# Tuning a helical minibinder against a bacterial PTS EIIA protein

The starting design is a 74-residue minibinder that lays its second and third helices against a bacterial PTS EIIA type-2 domain-containing protein. All structures and binding effects described here come from a prediction model, not from laboratory measurement.

Target sequence: MELSEFISPQLTKLELSSTTKLDAIKELIDMLDTAGYLTDADAFLKSVLEREKVGSTGIGKGIAIPHSRTSTVREVVVAIGRSSAGIEFEALDNRPVHLVFLIAAPIESGGLYLKALARLSRLLRYQEFRTELMEAESVDEIIKIISAEEK

Starting binder: QEEIEFRRFIRELRRARRNTTDEEERDGLRELEDIAEEALEELEEGEEDGDEEDRRFLQAIANILQHAFDEFQQ

Modelled complex:
Amino acid sequence: MELSEFISPQLTKLELSSTTKLDAIKELIDMLDTAGYLTDADAFLKSVLEREKVGSTGIGKGIAIPHSRTSTVREVVVAIGRSSAGIEFEALDNRPVHLVFLIAAPIESGGLYLKALARLSRLLRYQEFRTELMEAESVDEIIKIISAEEK
Amino acid sequence: QEEIEFRRFIRELRRARRNTTDEEERDGLRELEDIAEEALEELEEGEEDGDEEDRRFLQAIANILQHAFDEFQQ
């Protein structure tokens, strides 16, 4: 099972219009909801924000990985957003966030949820991977970059 | 101090992986265990020669994974 099973061009935005944590999370949740992955977008938003209150998922180096596992999600999916301008995400290194990976999972898919978090976190450790994503010129290129790193 | 807590996290992951009967859960826990072990090895090496920014980033990742595991256990 590969990360490529959780991502798609439909769930990837080349340039987020948002500049704050709340707006960026809302923008990505709206994508998931429009695509039919959520039964209650407002409830899911609340659960993601509750997780953020425990400690920012803006982990540094321009990366944020907001996430939540709730009954309002139909299947494990990852929404991806890039911001060349930068997002004020309250990141732990006090720098703007440029890549946001929102991980959504149903309650019954705990194993897949942990697997998605682990695999994504492993890739994000590599500067080359992060640089390739920032230099990508299309959504399809972003998908190819992630899919290629899993092989 | 952080190493002691991180080694405890890895031990708890191993225990959970061995005790689960669900294949999907076992796979997810194994992935977590693998990255946690990789992260610990890198942090131990970085203490002598490390880039502080890289160490903080890796620690932040480890904290994310630890919290997700704790929540999963609930």

On binder helix 2, Leu32 and Ile35 rest against a target helix, while Glu31, Glu38 and Glu42 form salt bridges with its cluster of Arg119, Arg122 and Arg125. On binder helix 3, Phe57, Ile61 and Ile64 cover the target loop around Ile59, and the binder's Phe72 reaches target Gly110 and Leu114. Each candidate is made from, and compared with, the best design so far, called the baseline.

## His67→Tyr/Phe72→Val

Binder His67 touches target Val54 and hydrogen-bonds to Arg51, while binder Phe72 lies against target Gly110 and Leu114. With both replaced, predicted affinity is about the same, and the baseline stays.

The tyrosine keeps both neighbours without the hydrogen bond, and the valine adds target Arg69 and Tyr113. The effects may cancel, or both may be small.

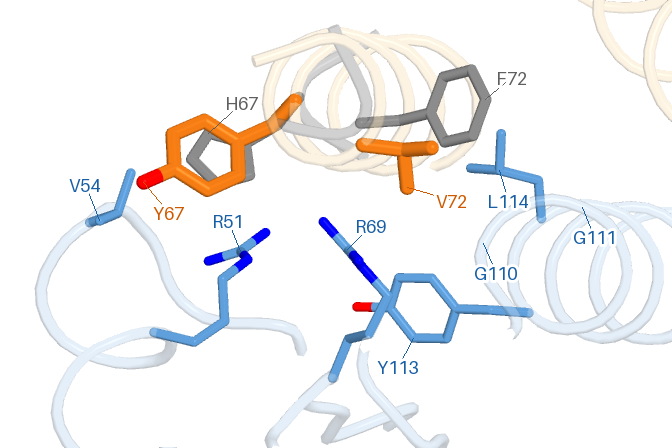
Phe72→Val and His67→Tyr near target Arg51, Val54, Tyr113 and Leu114, with old side chains gray, new ones orange and target residues blue. Only one of the repeated predictions is pictured each time, with dashes for its possible hydrogen bonds; some don't hold up in repeat predictions, and the text doesn't count them.

## Ala60→Gly/His67→Tyr/Glu71→Asp

On helix 3, Ala60 meets target Ile59, His67 meets target Arg51 and Val54, and Glu71 only grazes target Arg69 and Tyr113. The combination is predicted to improve binding and becomes the baseline.

Asp71 makes a salt bridge and a backbone hydrogen bond with target Arg69, whereas Gly60 and Tyr67 add no firm contacts. The shorter acid probably places its charge better, although its contribution is not isolated.

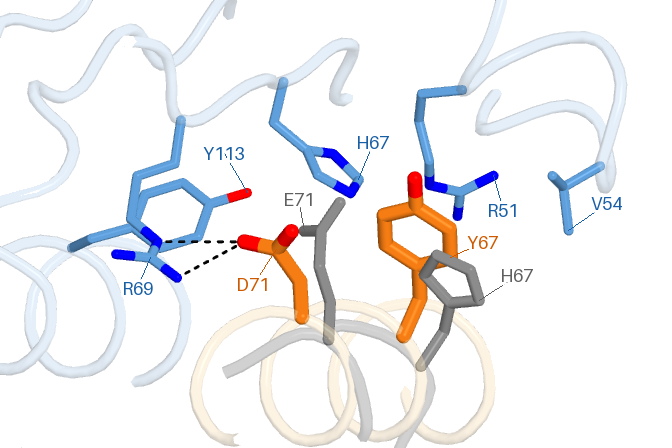
His67→Tyr and Glu71→Asp with target Arg51, Val54 and Arg69.

## Glu24→Trp/Gly60→Trp/Ile61→Val

Binder Glu24 touches target Leu112, Gly60 skims target Ile59 and Leu92, and Ile61 leans on target Arg125. This candidate ranks lower.

Trp24 reaches target Met1, Trp60 covers target Ile59, Leu92 and Asp93, and Val61 shifts to target Ser121. Helix 2 meanwhile loses contacts with target Leu114, Lys115 and Ala118, suggesting that the added bulk unsettles it.

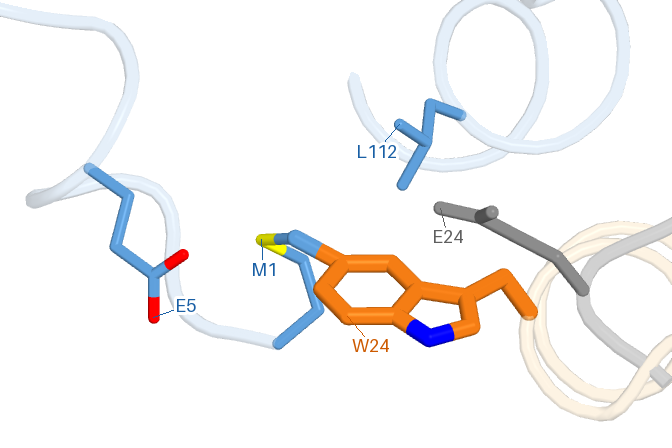
Glu24→Trp beside target Met1, Glu5 and Leu112.

## Glu53→Ala/Ile64→Ala

Binder Glu53 touches target Lys61 near the like-charged Asp93, and binder Ile64 nestles among target Thr57, Ile59, Ile65 and His67. Trimming both leaves predicted affinity essentially unchanged, and neither change is kept.

Ala64 retains only target Ile65. Removing charge repulsion at position 53 may offset the lost packing, or Ile64 may matter less than its contacts suggest.

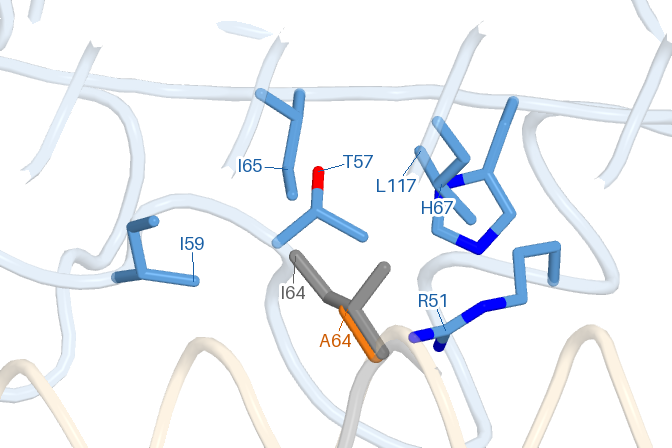
Ile64→Ala among target Thr57, Ile59, Ile65 and His67.

## Glu42→Lys/Arg56→Tyr/Asp71→Phe

Binder Glu42 and Asp71 pair with target Arg125 and Arg69 respectively, while binder Arg56 lies on target Leu92 and Asp93. The result is a large predicted loss.

Lys42 puts a positive charge beside target Arg125, Tyr56 finds no stable partner, and Phe71 keeps the backbone hydrogen bond but cannot form a salt bridge. Breaking both charge pairs is a likely cause.

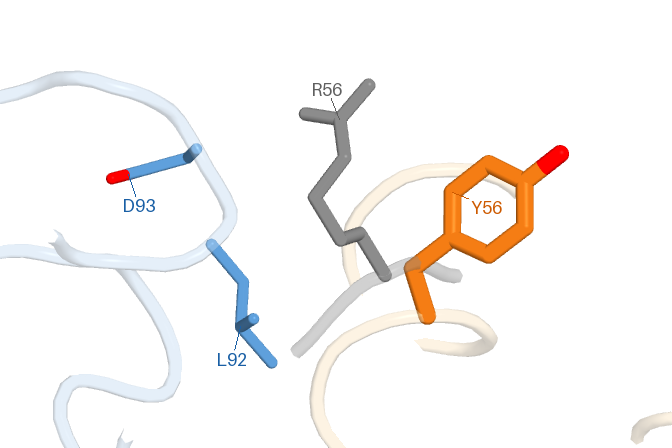
Arg56→Tyr with target Leu92 and Asp93.

## Leu32→Tyr/Glu38→Met/Glu53→Val

Binder Leu32 sits on target Leu114 and Ala118, Glu38 bridges target Arg122 and Arg125, and Glu53 touches target Lys61. This candidate is expected to be a weaker binder.

Tyr32 loses target Ala118, Met38 touches target Arg125 without charge pairing, and Val53 makes little contact. A poorly fitting ring or the missing salt bridges could be responsible.

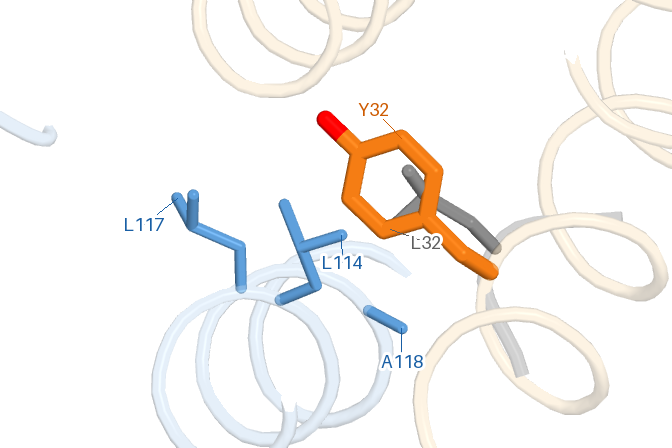
Leu32→Tyr near target Leu114, Leu117 and Ala118.

## Leu32→Glu/Glu38→Gln

These changes again replace the leucine on target Leu114 and Ala118 and the acid paired with target Arg122 and Arg125. Predicted affinity is much lower.

Glu32 keeps only target Leu114, and Gln38 scarcely reaches target Arg125. A carboxylate gives up favorable contact with water when pressed against a nonpolar patch, which plausibly adds to the cost of the lost bridges.

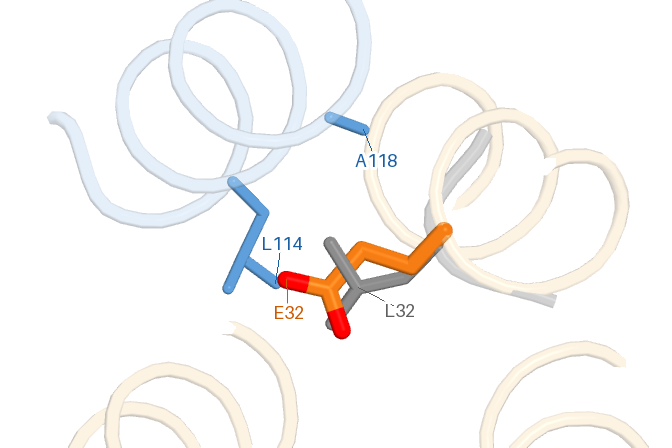
Leu32→Glu beside target Leu114 and Ala118.

## Leu32→Tyr/Glu53→Ala/Arg56→Gln

In the baseline, Leu32 contacts target Leu114 and Ala118, Glu53 target Lys61, and Arg56 target Leu92 and Asp93. Together, the changes are predicted to impair binding.

Gln56 gains a hydrogen bond to the backbone of target Leu92, Ala53 makes little contact, and Tyr32 keeps both partners. However, binder Leu29, Ile35 and Leu65 each lose a contact, so the larger ring may disturb nearby packing.

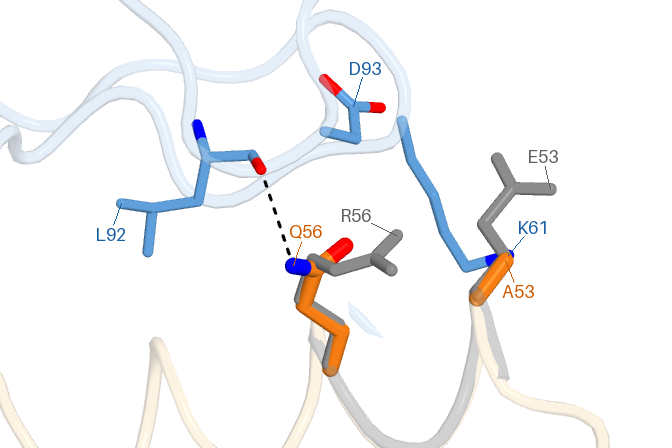
Arg56→Gln and Glu53→Ala with target Lys61, Leu92 and Asp93.

## Glu25→Ile/Phe72→Val

Glu25, on helix 2, only brushes target Gly111, and Phe72 rests on target Gly110 and Leu114. Predicted affinity is higher, and both changes join the baseline.

Ile25 settles against target Gly110, Val72 adds target Arg69 and Tyr113, and binder Ala68 now meets that tyrosine too. Branched nonpolar side chains appear to suit this end of the target helix. Val72 brought no predicted gain alongside Tyr67 earlier, so Ile25 or the combination may be what counts.

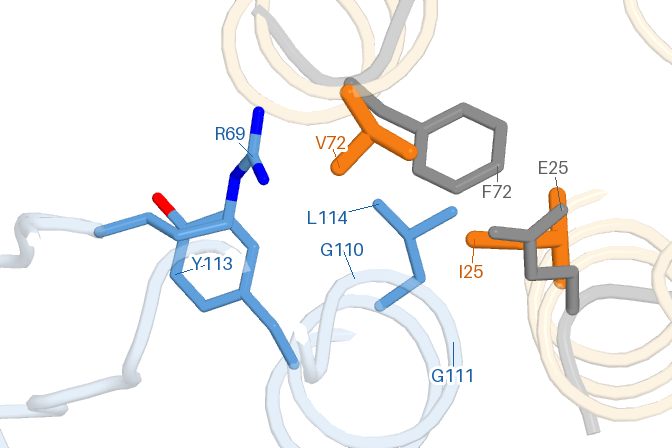
Phe72→Val and Glu25→Ile around target Arg69, Gly110, Tyr113 and Leu114.

## Glu38→Leu/Arg56→Ile/Ile61→Leu

Binder Glu38 pairs with target Arg122 and Arg125, Arg56 now only grazes target Ile59 and Asp93, and Ile61 touches target Ser121 and Arg125. The candidate ranks about level and is not adopted.

Leu38 still touches target Arg125, Ile56 covers target Leu92 and Asp93, and Leu61 adds target Ile59. Extra packing may compensate for the lost salt bridges.

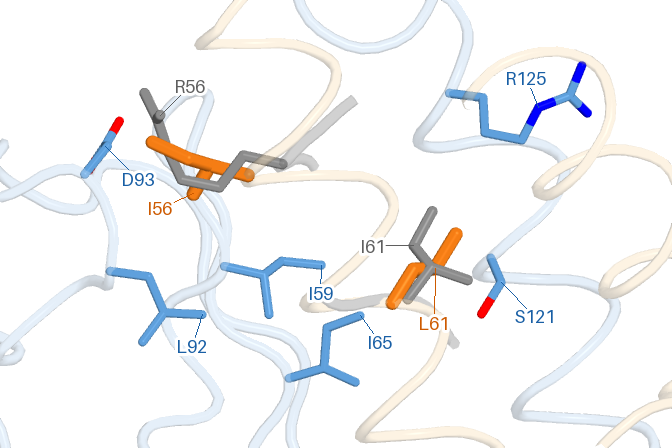
Ile61→Leu and Arg56→Ile with target Ile59, Leu92, Asp93 and Ser121.

## Ala68→Val/Phe69→Val

Binder Ala68 sits against target Tyr113, while Phe69 hardly reaches target Leu114. Placing valine at both gives a predicted loss.

Val68 adds target Leu114 and Leu117, and Val69 stays peripheral, but binder Glu24 and Glu31 lose contacts. Extra bulk at 68 may shift the binder, or losing the ring at 69 may weaken its own fold.

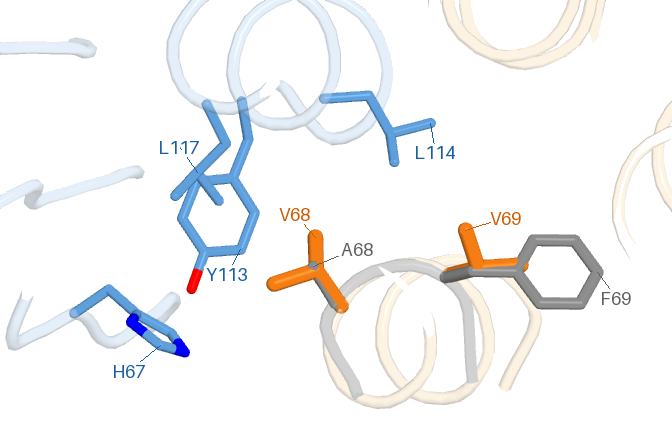
Ala68→Val and Phe69→Val near target Tyr113, Leu114 and Leu117.

## Ile35→Trp/Ile61→Asp

Binder Ile35 touches target Ala118, Arg122 and Arg125, and binder Ile61 touches target Ser121 and Arg125. Predicted binding holds roughly steady, so the baseline stands.

Trp35 trades target Arg125 for Ser121, to which binder Asp61 now hydrogen-bonds, and binder Glu31 loses its bridge to target Arg122. This partly polar patch seems to accept varied chemistry.

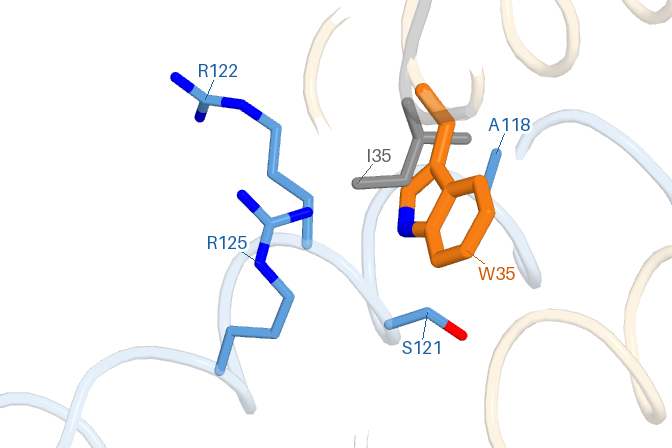
Ile35→Trp among target Ala118, Ser121, Arg122 and Arg125.

## Glu24→Thr/Glu53→Tyr/Ala68→Ile

Binder Glu24 lies on target Gly111 and Leu112, Glu53 near target Asp93, and Ala68 on target Tyr113. This candidate is expected to be a far weaker binder.

Thr24 loses target Leu112, yet Tyr53 hydrogen-bonds to target Lys61 and Asp93, and Ile68 adds target Leu114 and Leu117. These contacts do not explain the drop, though crowding at 68 is again possible.

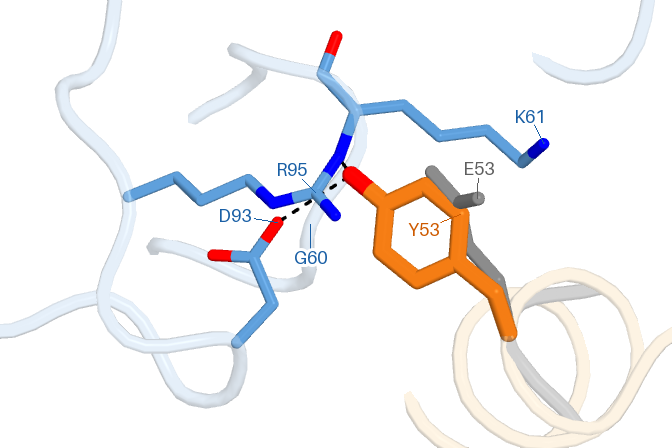
Glu53→Tyr with target Lys61, Asp93 and Arg95.

## Leu32→Met/Leu58→Tyr/Leu65→Gln

These binder leucines contact target Leu114, Arg125 and Leu117, respectively. With all three replaced, predicted affinity is lower.

Met32 and Tyr58 keep their partners, but Gln65 leaves target Leu117, and binder Glu31 and Ile35 lose contacts. Exchanging a hydrophobic contact for a poorly engaged amide probably contributes.

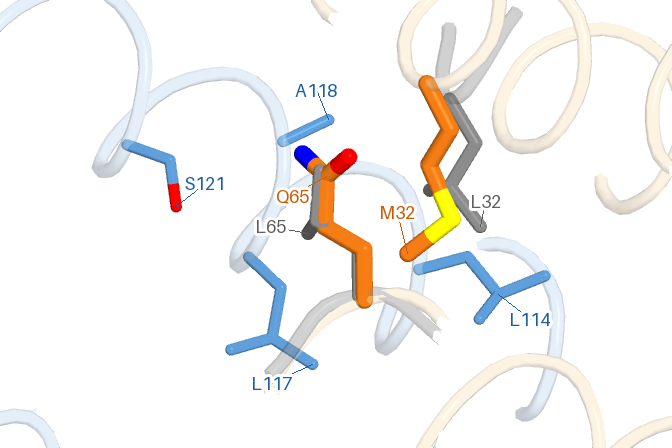
Leu32→Met and Leu65→Gln near target Leu114, Leu117, Ala118 and Ser121.

## Glu31→Leu/Val72→Thr

Binder Glu31 touches target Lys115 and bridges to Arg119 and Arg122, while binder Val72 contacts target Arg69, Gly110, Tyr113 and Leu114. The pair is predicted to impair binding.

Leu31 lies along the target helix without salt bridges, and the more polar Thr72 loses target Arg69 and Tyr113. Either mismatch could account for the result.

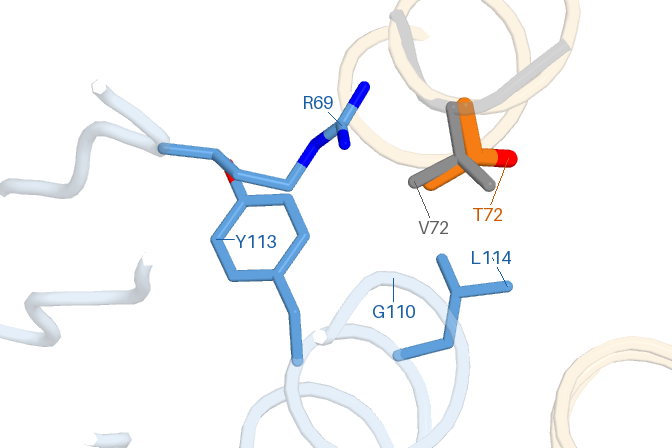
Val72→Thr with target Arg69, Gly110, Tyr113 and Leu114.

## Glu24→Asp/Leu29→Lys/Glu31→Ala

On helix 2, Glu24 meets target Gly111 and Leu112, Leu29 meets target Leu114, and Glu31 pairs with target Arg119 and Arg122. The candidate ranks lower.

Asp24 hydrogen-bonds to the target backbone at Gly111 and Leu112, but binder Lys29 makes little contact and Ala31 has no salt bridges. Those losses appear to outweigh the new bonds.

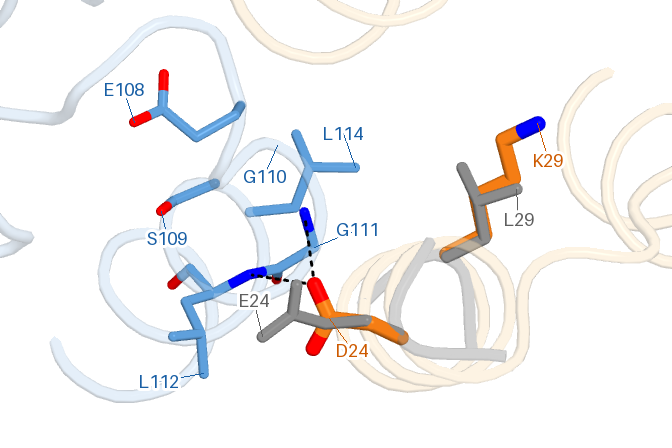
Glu24→Asp and Leu29→Lys beside target Gly111, Leu112 and Leu114.

## Phe57→Trp/Asp71→Pro

Binder Phe57 sits between the target's Ile59 loop and its Leu124 and Arg125, while binder Asp71 holds target Arg69. A large predicted loss follows.

Trp57 keeps most neighbours, exchanging target Ile63 for Ser121. Pro71 loses both the salt bridge and the backbone hydrogen bond. Proline also tends to disrupt helices, making it the likelier cause.

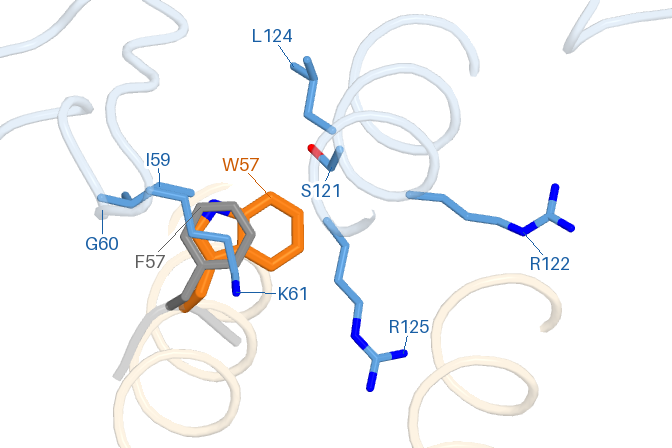
Phe57→Trp among target Ile59, Lys61, Leu124 and Arg125.

## Glu31→Asp/Tyr67→Gln/Ala68→Ile

Binder Glu31 bridges target Arg119 and Arg122, Tyr67 covers target Arg51 and Val54, and Ala68 touches target Tyr113. Predicted affinity is far lower.

The shorter Asp31 pairs with target Lys115 and Arg119 but misses Arg122. Binder Gln67 swaps its packing for a hydrogen bond to target His67, and Ile68 adds contacts while Val72 loses target Arg69. All three changes may contribute.

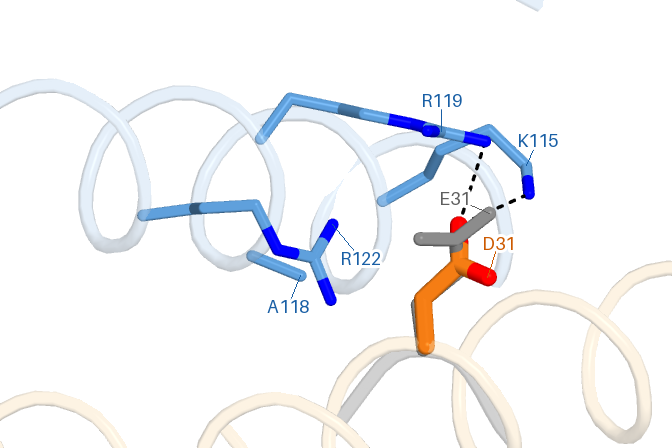
Glu31→Asp with target Lys115, Arg119 and Arg122.

## Glu25→Ile/Ala60→Gly/His67→Tyr/Glu71→Asp/Phe72→Val

The best design overall carries these five changes. Its predicted affinity is higher than the starting design's, and its interface is modelled with confidence.

Final binder: QEEIEFRRFIRELRRARRNTTDEEIRDGLRELEDIAEEALEELEEGEEDGDEEDRRFLQGIANILQYAFDDVQQ

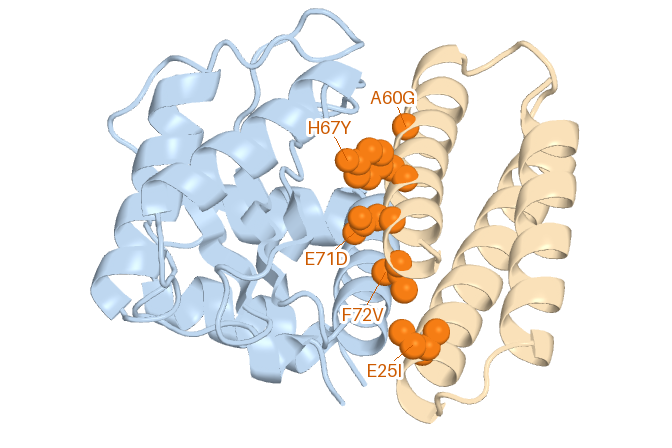
The final complex, with the target pale blue, the binder pale orange and side chains that differ from the start as orange spheres.

## What this target wants from a binder

The predictions favor acids facing the target's arginines, with closely fitted nonpolar residues between them. Since every candidate combines changes, single-position preferences remain inferences.

The best-supported acids are binder Asp71, facing target Arg69, and Glu31, facing target Arg119 and Arg122. Binder Glu38 and Glu42 extend the pairing to target Arg125, although Glu38 appears replaceable when packing increases elsewhere.

Along the target helix from Gly110 to Leu117, the predictions favor binder Ile25, leucines at 29, 32 and 65, a small Ala68 and a compact Val72. Binder Phe57 and Tyr67 supply aromatic packing against target Ile59 and Val54, respectively. Binder positions 35, 53, 56, 61 and 64 look more forgiving.

The predictions argue against enlarging binder Ala68, replacing Glu24, Glu31, Leu32 or Asp71, putting polar groups on the hydrophobic patch, or placing positive charge beside target Arg125. They also suggest that a new contact is worth little if it costs the binder those it already has.